Reshaping a minibinder for a LAGLIDADG protein

The target is a homing endonuclease LAGLIDADG domain-containing protein from Mycobacteriaceae, and the sequence used here may be just one domain of it. The binding site is a mostly helical surface with a hydrophobic patch, several acidic side chains and a short loop that carries an asparagine and a histidine.

Target sequence: MDRATEDFVRGLIHSDGCRVVANDRGIKSIRYHFTNHSDDILNLFTAALDHLGIPWTRSTKYVVSIYRKAATTRLDEFIGPKV

The starting design is a minibinder of 94 residues: SPQVEAEARYLAIIAAGIRSALEGAARELAEAVRTRSRRRLEYVAYLVRQLTGILRAFLSALSVSEAGPRFAGAYRELKRMLERLQRDFERARN

A model of the two together, with the target as the first chain:
């Protein structure tokens, strides 16, 4: 069921997203960011995350970010390295 | 099956979203031409690149979905819209 939605999200993140290791006062955490200057495209991305039940934050006008550990762990299950 | 119908409903939402984004990009291109704005034209170039990647991702999602074959016509229409946008963009740039 969710394979198609996961594949779509992976394609978007591989195209215009990134996975970052953040260091917050010595505590390392994983973050995903998706950057786009089109609201229509950002809405496609967040709608896909909503379908998968993955919480997100609009961290700037152009950036959707995923910070919560459960959410980034879920993304790590299917995003994989860019090919 | 209820699972396949739920997947089809989601794929339809994606297709509609891509169509809306393509229409928005076409309007942005028209505005760039009307105002002779290089900045707006550069933004359209960005949108064309993004929509190309998004349409590729949609095709990939269709290929792993049992409901995917139902969307072959929608995909072809979206691809034609993107190709027209690309041609119009190239004309405006030159």
């Amino acid at each position: 069921m969710d394979r198609a939605t996961e594949d779509f999200v992976r394609g978007l993140i591989h195209s215009d997203g990134c996975r970052v290791v953040a260091n917050d006062r010595g505590i390392k955490s994983i973050r995903y960011h998706f950057t786009n200057h089109s609201d229509d495209i950002l809405n496609l991305f967040t709608a896909a995350l909503d379908h998968l039940g993955i919480p997100w934050t609009r961290s700037t006008k152009y950036v959707v970010s995923i910070y919560r550990k459960a959410a980034t762990t879920r993304l790590d299950e299917f995003i994989g390295p860019k090919v | 099956s209820p699972q396949v119908e739920a997947e089809a409903r989601y794929l339809a939402i994606i297709a509609a979203g891509i169509r809306s984004a393509l229409e928005g990009a076409a309007r942005e291109l028209a505005e760039a031409v009307r105002t002779r704005s290089r900045r707006r034209l550069e933004y359209v170039a960005y949108l064309v690149r993004q929509l190309t990647g998004i349409l590729r991702a949609f095709l990939s999602a269709l290929s792993v979905s049992e409901a995917g074959p139902r969307f072959a016509g929608a995909y072809r229409e979206l691809k034609r819209m993107l190709e027209r946008l690309q041609r119009d963009f190239e004309r405006a740039r030159n």

Every structure and binding outcome below is computed, and nothing has been measured.

Two binder helices meet the target. On the first, Glu7 rests against target Ala4, Tyr10 against target Thr5, Ala48 and His51, and Ile14 against target Phe8. On the second, Tyr43 and Tyr46 reach the target's loop at His37, Gln50 hydrogen bonds to target Asp16 and Asn36, Ile54 and Ala57 cover target Phe8, and Ser60 bonds to target Asp7. Each mutant is made from, and compared with, the best design so far, which we will call the working design.

What Ile54Tyr does, basically, is cut predicted binding sharply. The binder's isoleucine sits on the second helix among the target's hydrophobic Phe8, Ile41 and Leu44. With tyrosine there, the binder cannot be placed reliably on the target, so there are no new contacts to inspect. A reasonable guess is that the long ring and its polar hydroxyl do not fit this greasy spot.

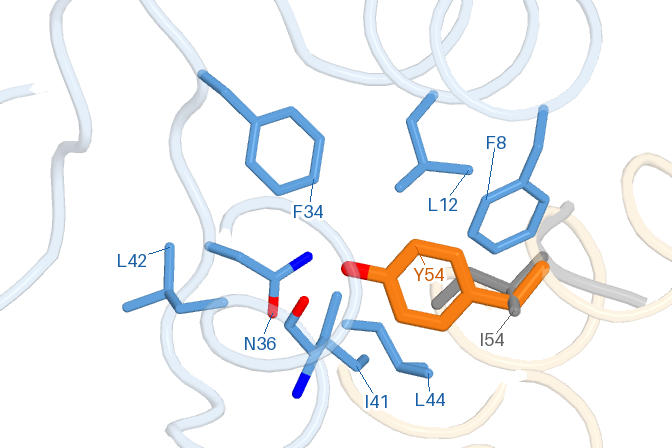
Ile54Tyr laid onto the earlier design's pose near target Phe8, Leu12, Ile41 and Leu44, with the old side chain in gray, the new one in orange and target residues in blue. Here and below, any dashes link polar atoms that lie close in one sampled model; the text counts only contacts that most of the models share.

Ile54Leu likely disfavors complex formation, though less severely than tyrosine. Again, the contacts with target Phe8, Ile41 and Leu44 give way to an uncertain placement. Leucine is as large as isoleucine and similarly hydrophobic, but it branches one carbon farther from the backbone, which suggests that shape matters here. Ile54 stays.

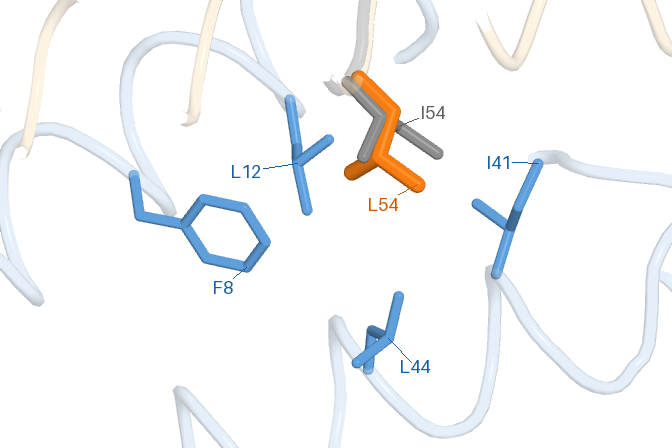
Ile54Leu among target Phe8, Leu12, Ile41 and Leu44.

In terms of predicted binding, Ser20Lys makes the binder far superior to the working design. The serine, on the first helix, only grazes target Asp40, whereas the longer lysine lies against it. Both the extra reach and a positive charge beside an acidic residue could help. This mutant becomes the working design.

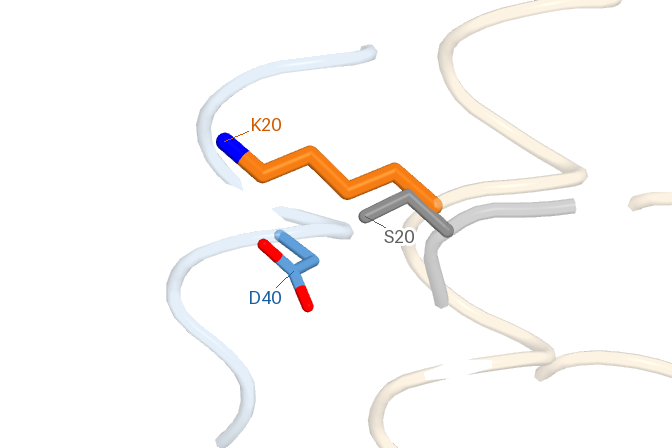
Ser20Lys beside target Asp40.

With Ser60Arg in place, the binder is expected to bind the target much worse. Ser60, late in the second helix, hydrogen bonds to target Asp7. Arginine hardly reaches that aspartate, and the bond from the backbone of binder Ala61 to Asp7 disappears too. Opposite charges look attractive on paper, but this spot seems to need a short side chain that lets the helix come close. The serine is kept.

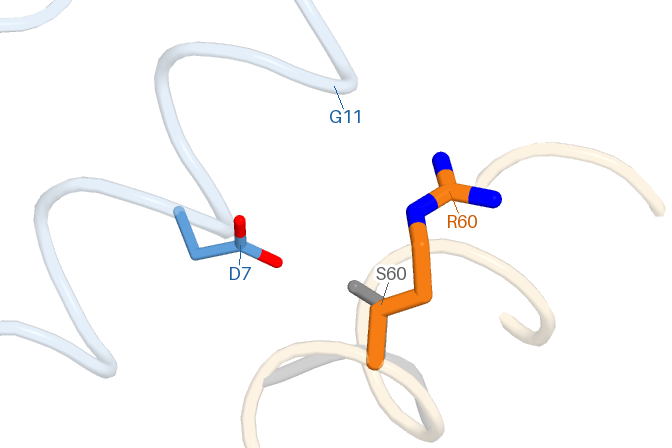
Ser60Arg with target Asp7 and Gly11.

With Lys20Met/Tyr43Phe, predicted binding weakens greatly. Methionine has no charge and makes only glancing contact with target Asp40. Phenylalanine, on the second helix, still leans on target His37, but it lacks the hydroxyl that tyrosine uses to bond to that residue's backbone. Either loss could account for the drop, and this pair cannot separate them. Neither mutation is retained.

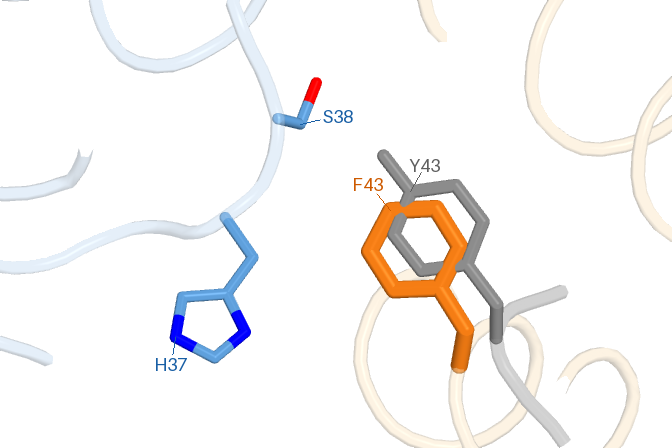
Tyr43Phe next to target His37 and Ser38.

The basic effect of Tyr46Leu is a large fall in computed binding. In the working design, binder Tyr46 lies against target His37 and hydrogen bonds to both its backbone and target Asn36. Leucine keeps the contact with His37 but can make neither bond. Farther along the helix, binder Gln50 loses target Asp16 and Ile41, while binder Ile54 trades target Leu44 for Leu12. The tyrosine may therefore help seat this whole stretch, and it stays.

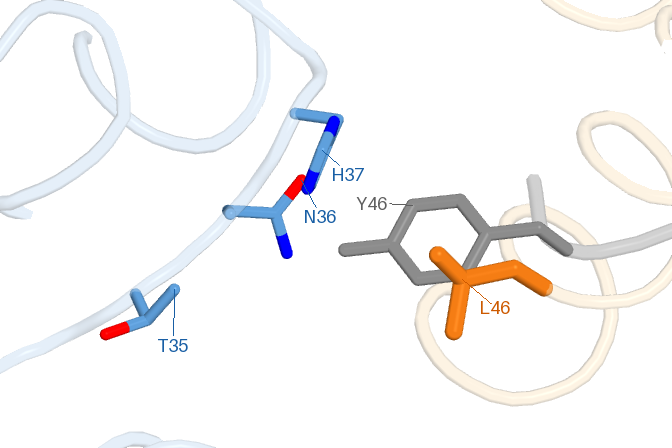
Tyr46Leu with target Thr35, Asn36 and His37.

Tyr43Arg is predicted to strongly disfavor complex formation. Where the tyrosine rests on target His37 and bonds to its backbone, arginine just brushes it. Binder Tyr46 also loses its hydrogen bonds to the loop, and contacts around binder Gln50 and Ile54 rearrange. Arginine can donate hydrogen bonds, but its flexible chain is apparently a poor substitute for a hydroxyl held on a rigid ring. The working design is unchanged.

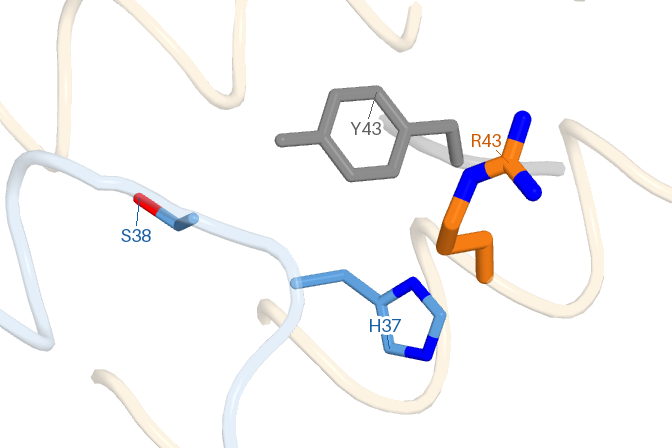
Tyr43Arg beside target His37 and Ser38.

As far as modelled binding goes, Glu7Arg leaves the binder far inferior to the working design. The glutamate, early in the first helix, touches target Ala4, while arginine instead bonds to the backbone of target Met1. Meanwhile, binder Ser60 and Ala61 both lose their hydrogen bonds to target Asp7. The new bond may come at the price of a better arrangement on the other helix, and Glu7 remains.

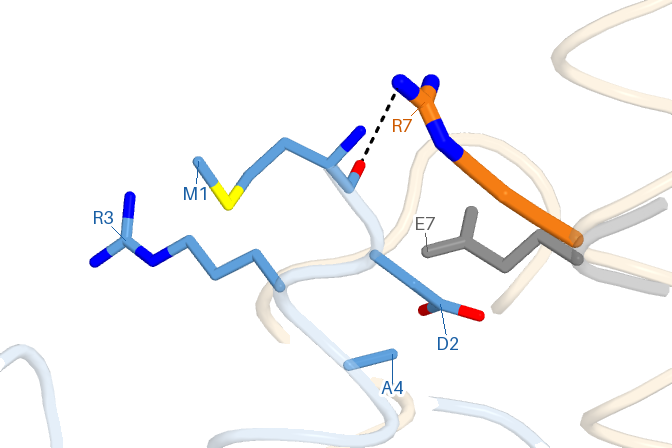
Glu7Arg near target Met1, Asp2, Arg3 and Ala4.

With Gln50Glu/Ile54Thr in place, the binder is predicted to bind the target better. Glu50 keeps the hydrogen bond to target Asn36, but the bond to target Asp16 becomes a close approach of negative charges. Thr54 stays on target Phe8 and touches Leu12 in place of Ile41 and Leu44, and binder Ala21 gains contact with target Asp40. Threonine branches next to the backbone, as isoleucine does and leucine and tyrosine do not, which may be why it fits. Still, the contacts do not clearly explain the gain, and neither mutation can take the credit alone. Both enter the working design.

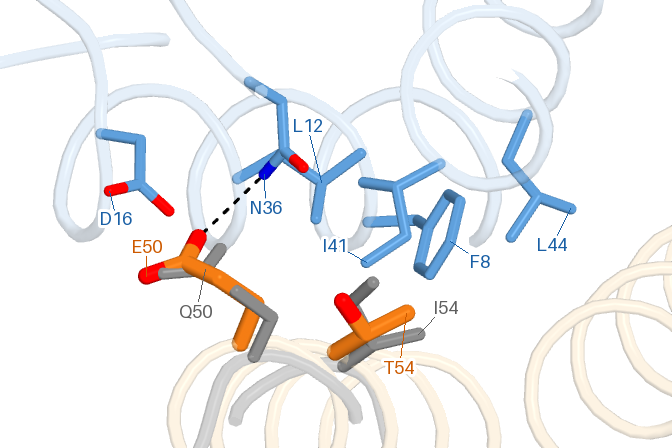
Gln50Glu/Ile54Thr with target Phe8, Leu12, Asp16, Asn36, Ile41 and Leu44.

With Glu50Tyr, computed binding drops steeply. The ring lies against target Asp16, Asn36 and His37, removing the like-charge pairing but also the hydrogen bond to Asn36. Binder Ala57 gains target Leu12, yet binder Tyr46 loses its bond to Asn36, and binder Tyr10 and Ala21 come away from target His51 and Asp40, respectively. Such scattered losses suggest that the bulky ring disturbs the seating of both helices. Glu50 stays.

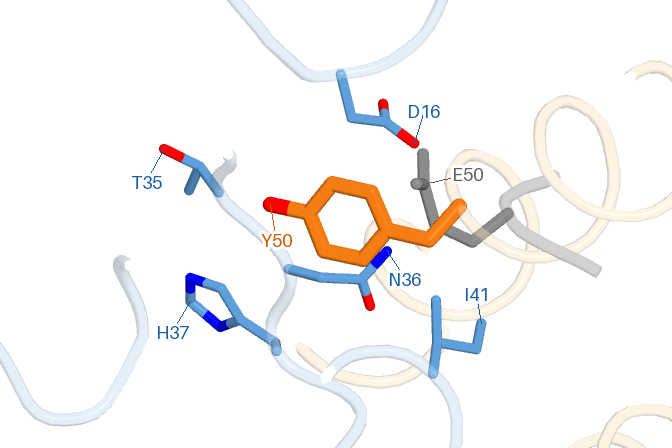
Glu50Tyr among target Asp16, Asn36, His37 and Ile41.

What Tyr43Val does, in essence, is greatly reduce predicted binding. The hydrogen bond to the backbone of target His37 goes, and valine finds no lasting partner. The binder also shifts on the target, and its Tyr10 loses target Thr5. Valine is probably too short to reach the loop and has no polar group to offer it, so the mutant is set aside.

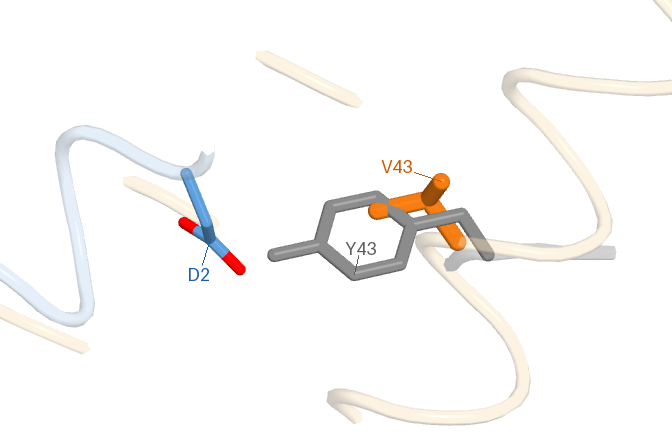
Tyr43Val with the old binder laid onto the new pose and target Asp2 drawn.

Gln3Met/Ile18Met is expected to disfavor complex formation. Both positions are on the first helix. Met3 makes fuller contact with target Met1 than the glutamine does, while Met18, like the isoleucine before it, only skims target Leu44. These contacts do not explain the decline, and neither mutation is carried forward.

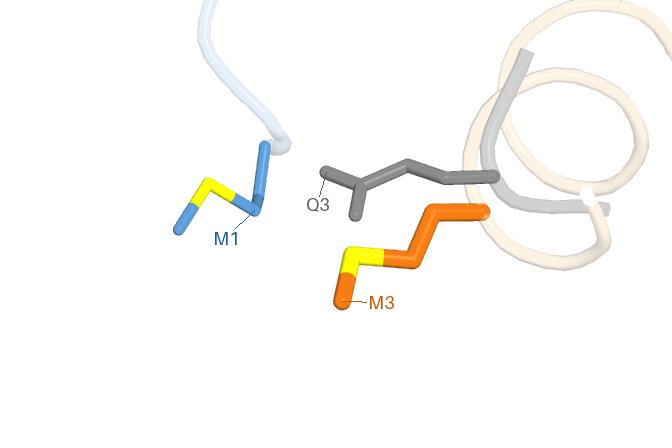
Gln3Met beside target Met1.

In terms of predicted binding, Ile18Glu/Ser65Ala puts the binder far below the working design. Binder Ile18 sits at the edge of target Leu44, and Ser65, in a binder loop, lightly touches target Ala4. The mutant has no dependable bound arrangement. A charge beside a hydrophobic residue could be costly, as could a change to the binder's own fold, but the cause is unresolved. Both original residues stay.

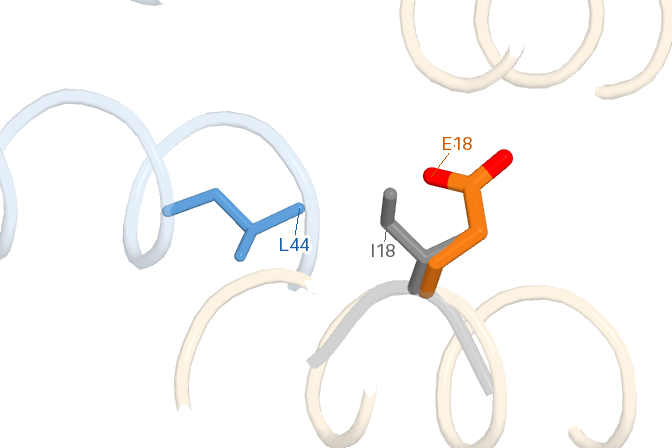
Ile18Glu laid onto the earlier design's pose, next to target Leu44.

With Ala61Lys in place, the binder is expected to hold the target much less well. The alanine, late in the second helix, nestles against target Ala4 and Phe8 while its backbone bonds to target Asp7. The lysine mutant yields no trustworthy complex. So close an approach probably leaves no room for a long, charged side chain, and Ala61 is kept.

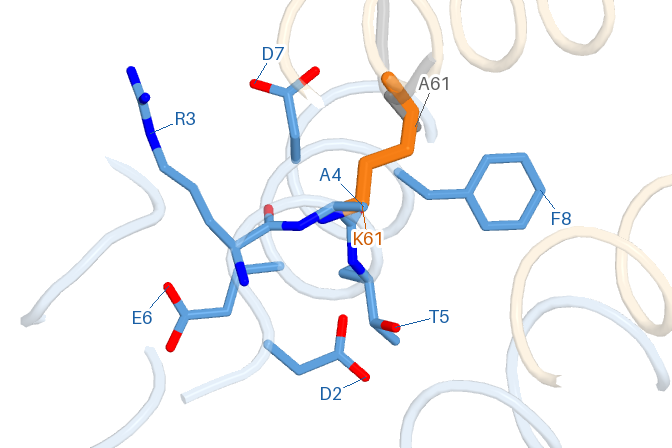
Ala61Lys laid onto the earlier design's pose, near target Ala4, Asp7 and Phe8.

With Tyr10Gly, predicted binding improves. The tyrosine, on the first helix, contacts target Thr5, Ala48 and His51 and bonds to the backbone of target Ala47 and Ala48. Once it is gone, the binder's backbone at Gly10 and Ala6 hydrogen bonds to His51. Binder Glu7 gains contact with target Asp2 and a bond to the backbone of target Arg3. Farther along, binder Lys20 and Ala21 let go of target Asp40, breaking a salt bridge made by the lysine. Removing the ring seems to let the early part of the helix settle closer, outweighing those losses. Gly10 joins the working design.

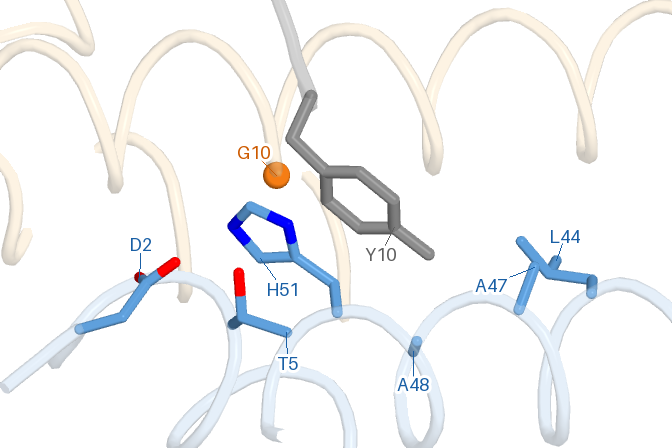
Tyr10Gly with target Asp2, Thr5, Ala47, Ala48 and His51.

What Glu50Lys does, basically, is leave predicted binding about where it was. Lysine lies against target Asp16 and turns a like-charge pairing into a salt bridge. However, neither it nor binder Tyr46 now bonds to target Asn36. The gain and the losses may roughly cancel, and the working design keeps Glu50.

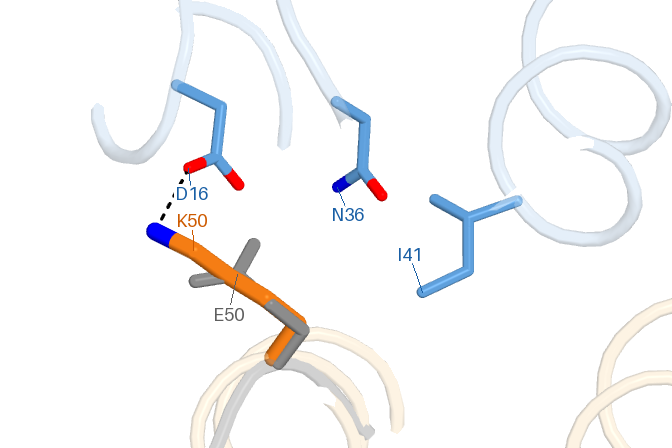
Glu50Lys near target Asp16, Asn36 and Ile41.

Ala6Arg/Ser63Arg is predicted to leave complex formation largely unaffected. Arg6 preserves the first helix's backbone bond to target His51 and adds contact with target Asp2. Position 63, on the second helix, has no persistent contact as either serine or arginine. A backbone bond can survive a change of side chain, which may explain the tolerance at position 6. Neither mutation is adopted.

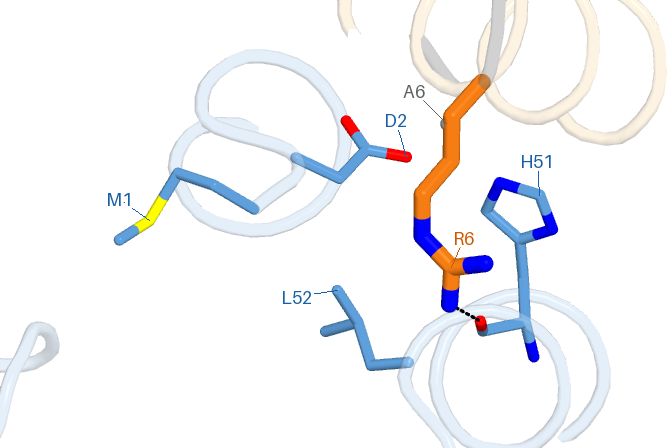
Ala6Arg with target Met1, Asp2, His51 and Leu52.

In terms of modelled binding, Val64Phe puts the binder on par with the working design. Valine, at the end of the second helix, touches target Asp7, and phenylalanine extends that contact to target Arg3 and Ala4. Binder Gln3 gains a bond to the backbone of target Met1, but binder Glu7 loses its hold on target Arg3 and Ala4. This looks like an even exchange, and Val64 stays.

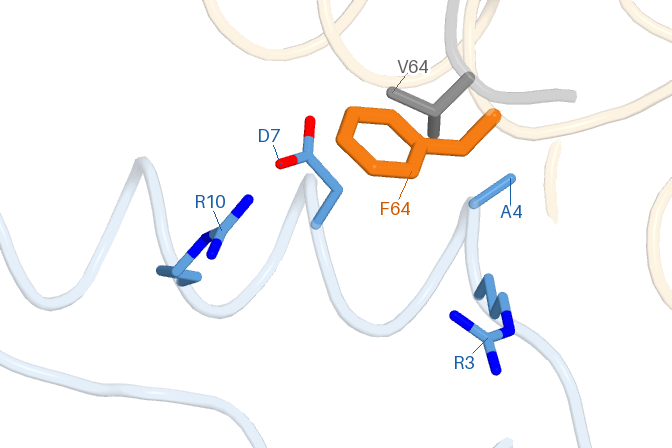
Val64Phe beside target Arg3, Ala4, Asp7 and Arg10.

The best design overall carries Tyr10Gly/Ser20Lys/Gln50Glu/Ile54Thr. It is predicted to bind far better than the start, and its interface is modelled with confidence.

Final sequence: SPQVEAEARGLAIIAAGIRKALEGAARELAEAVRTRSRRRLEYVAYLVRELTGTLRAFLSALSVSEAGPRFAGAYRELKRMLERLQRDFERARN

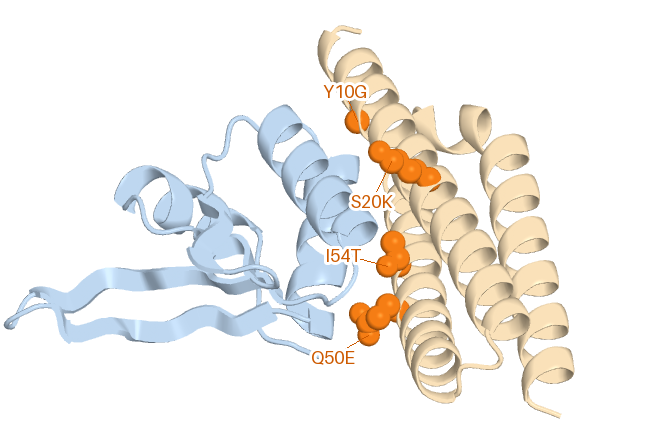
The whole final complex, with the target in pale blue, the binder in pale orange and the side chains that differ from the start as orange spheres.

The predictions favor a binder whose second helix holds polar anchors on either side of a hydrophobic center. At the target's Asn36 and His37 loop, they favor tyrosines at binder positions 43 and 46, each supplying a ring and a hydroxyl. At target Asp7, they favor the small Ser60 and Ala61. In between, binder Ile14, Thr54, Ala57 and Phe58 surround target Phe8, and binder Leu51 covers target Ile41. Position 54 does best with isoleucine or, alongside Glu50, threonine. Position 50 accepts flexible polar side chains of either charge.

On the first helix, the predictions favor glycine over tyrosine at position 10, where the backbone can meet target His51, and glutamate over arginine at position 7. Lysine at position 20 is a large predicted gain when introduced, although its contact with target Asp40 is absent from the final complex. The changes to avoid are long basic side chains at binder positions 60 and 61, tyrosine at 50 or 54, leucine at 54, and the loss of either tyrosine facing the target's loop.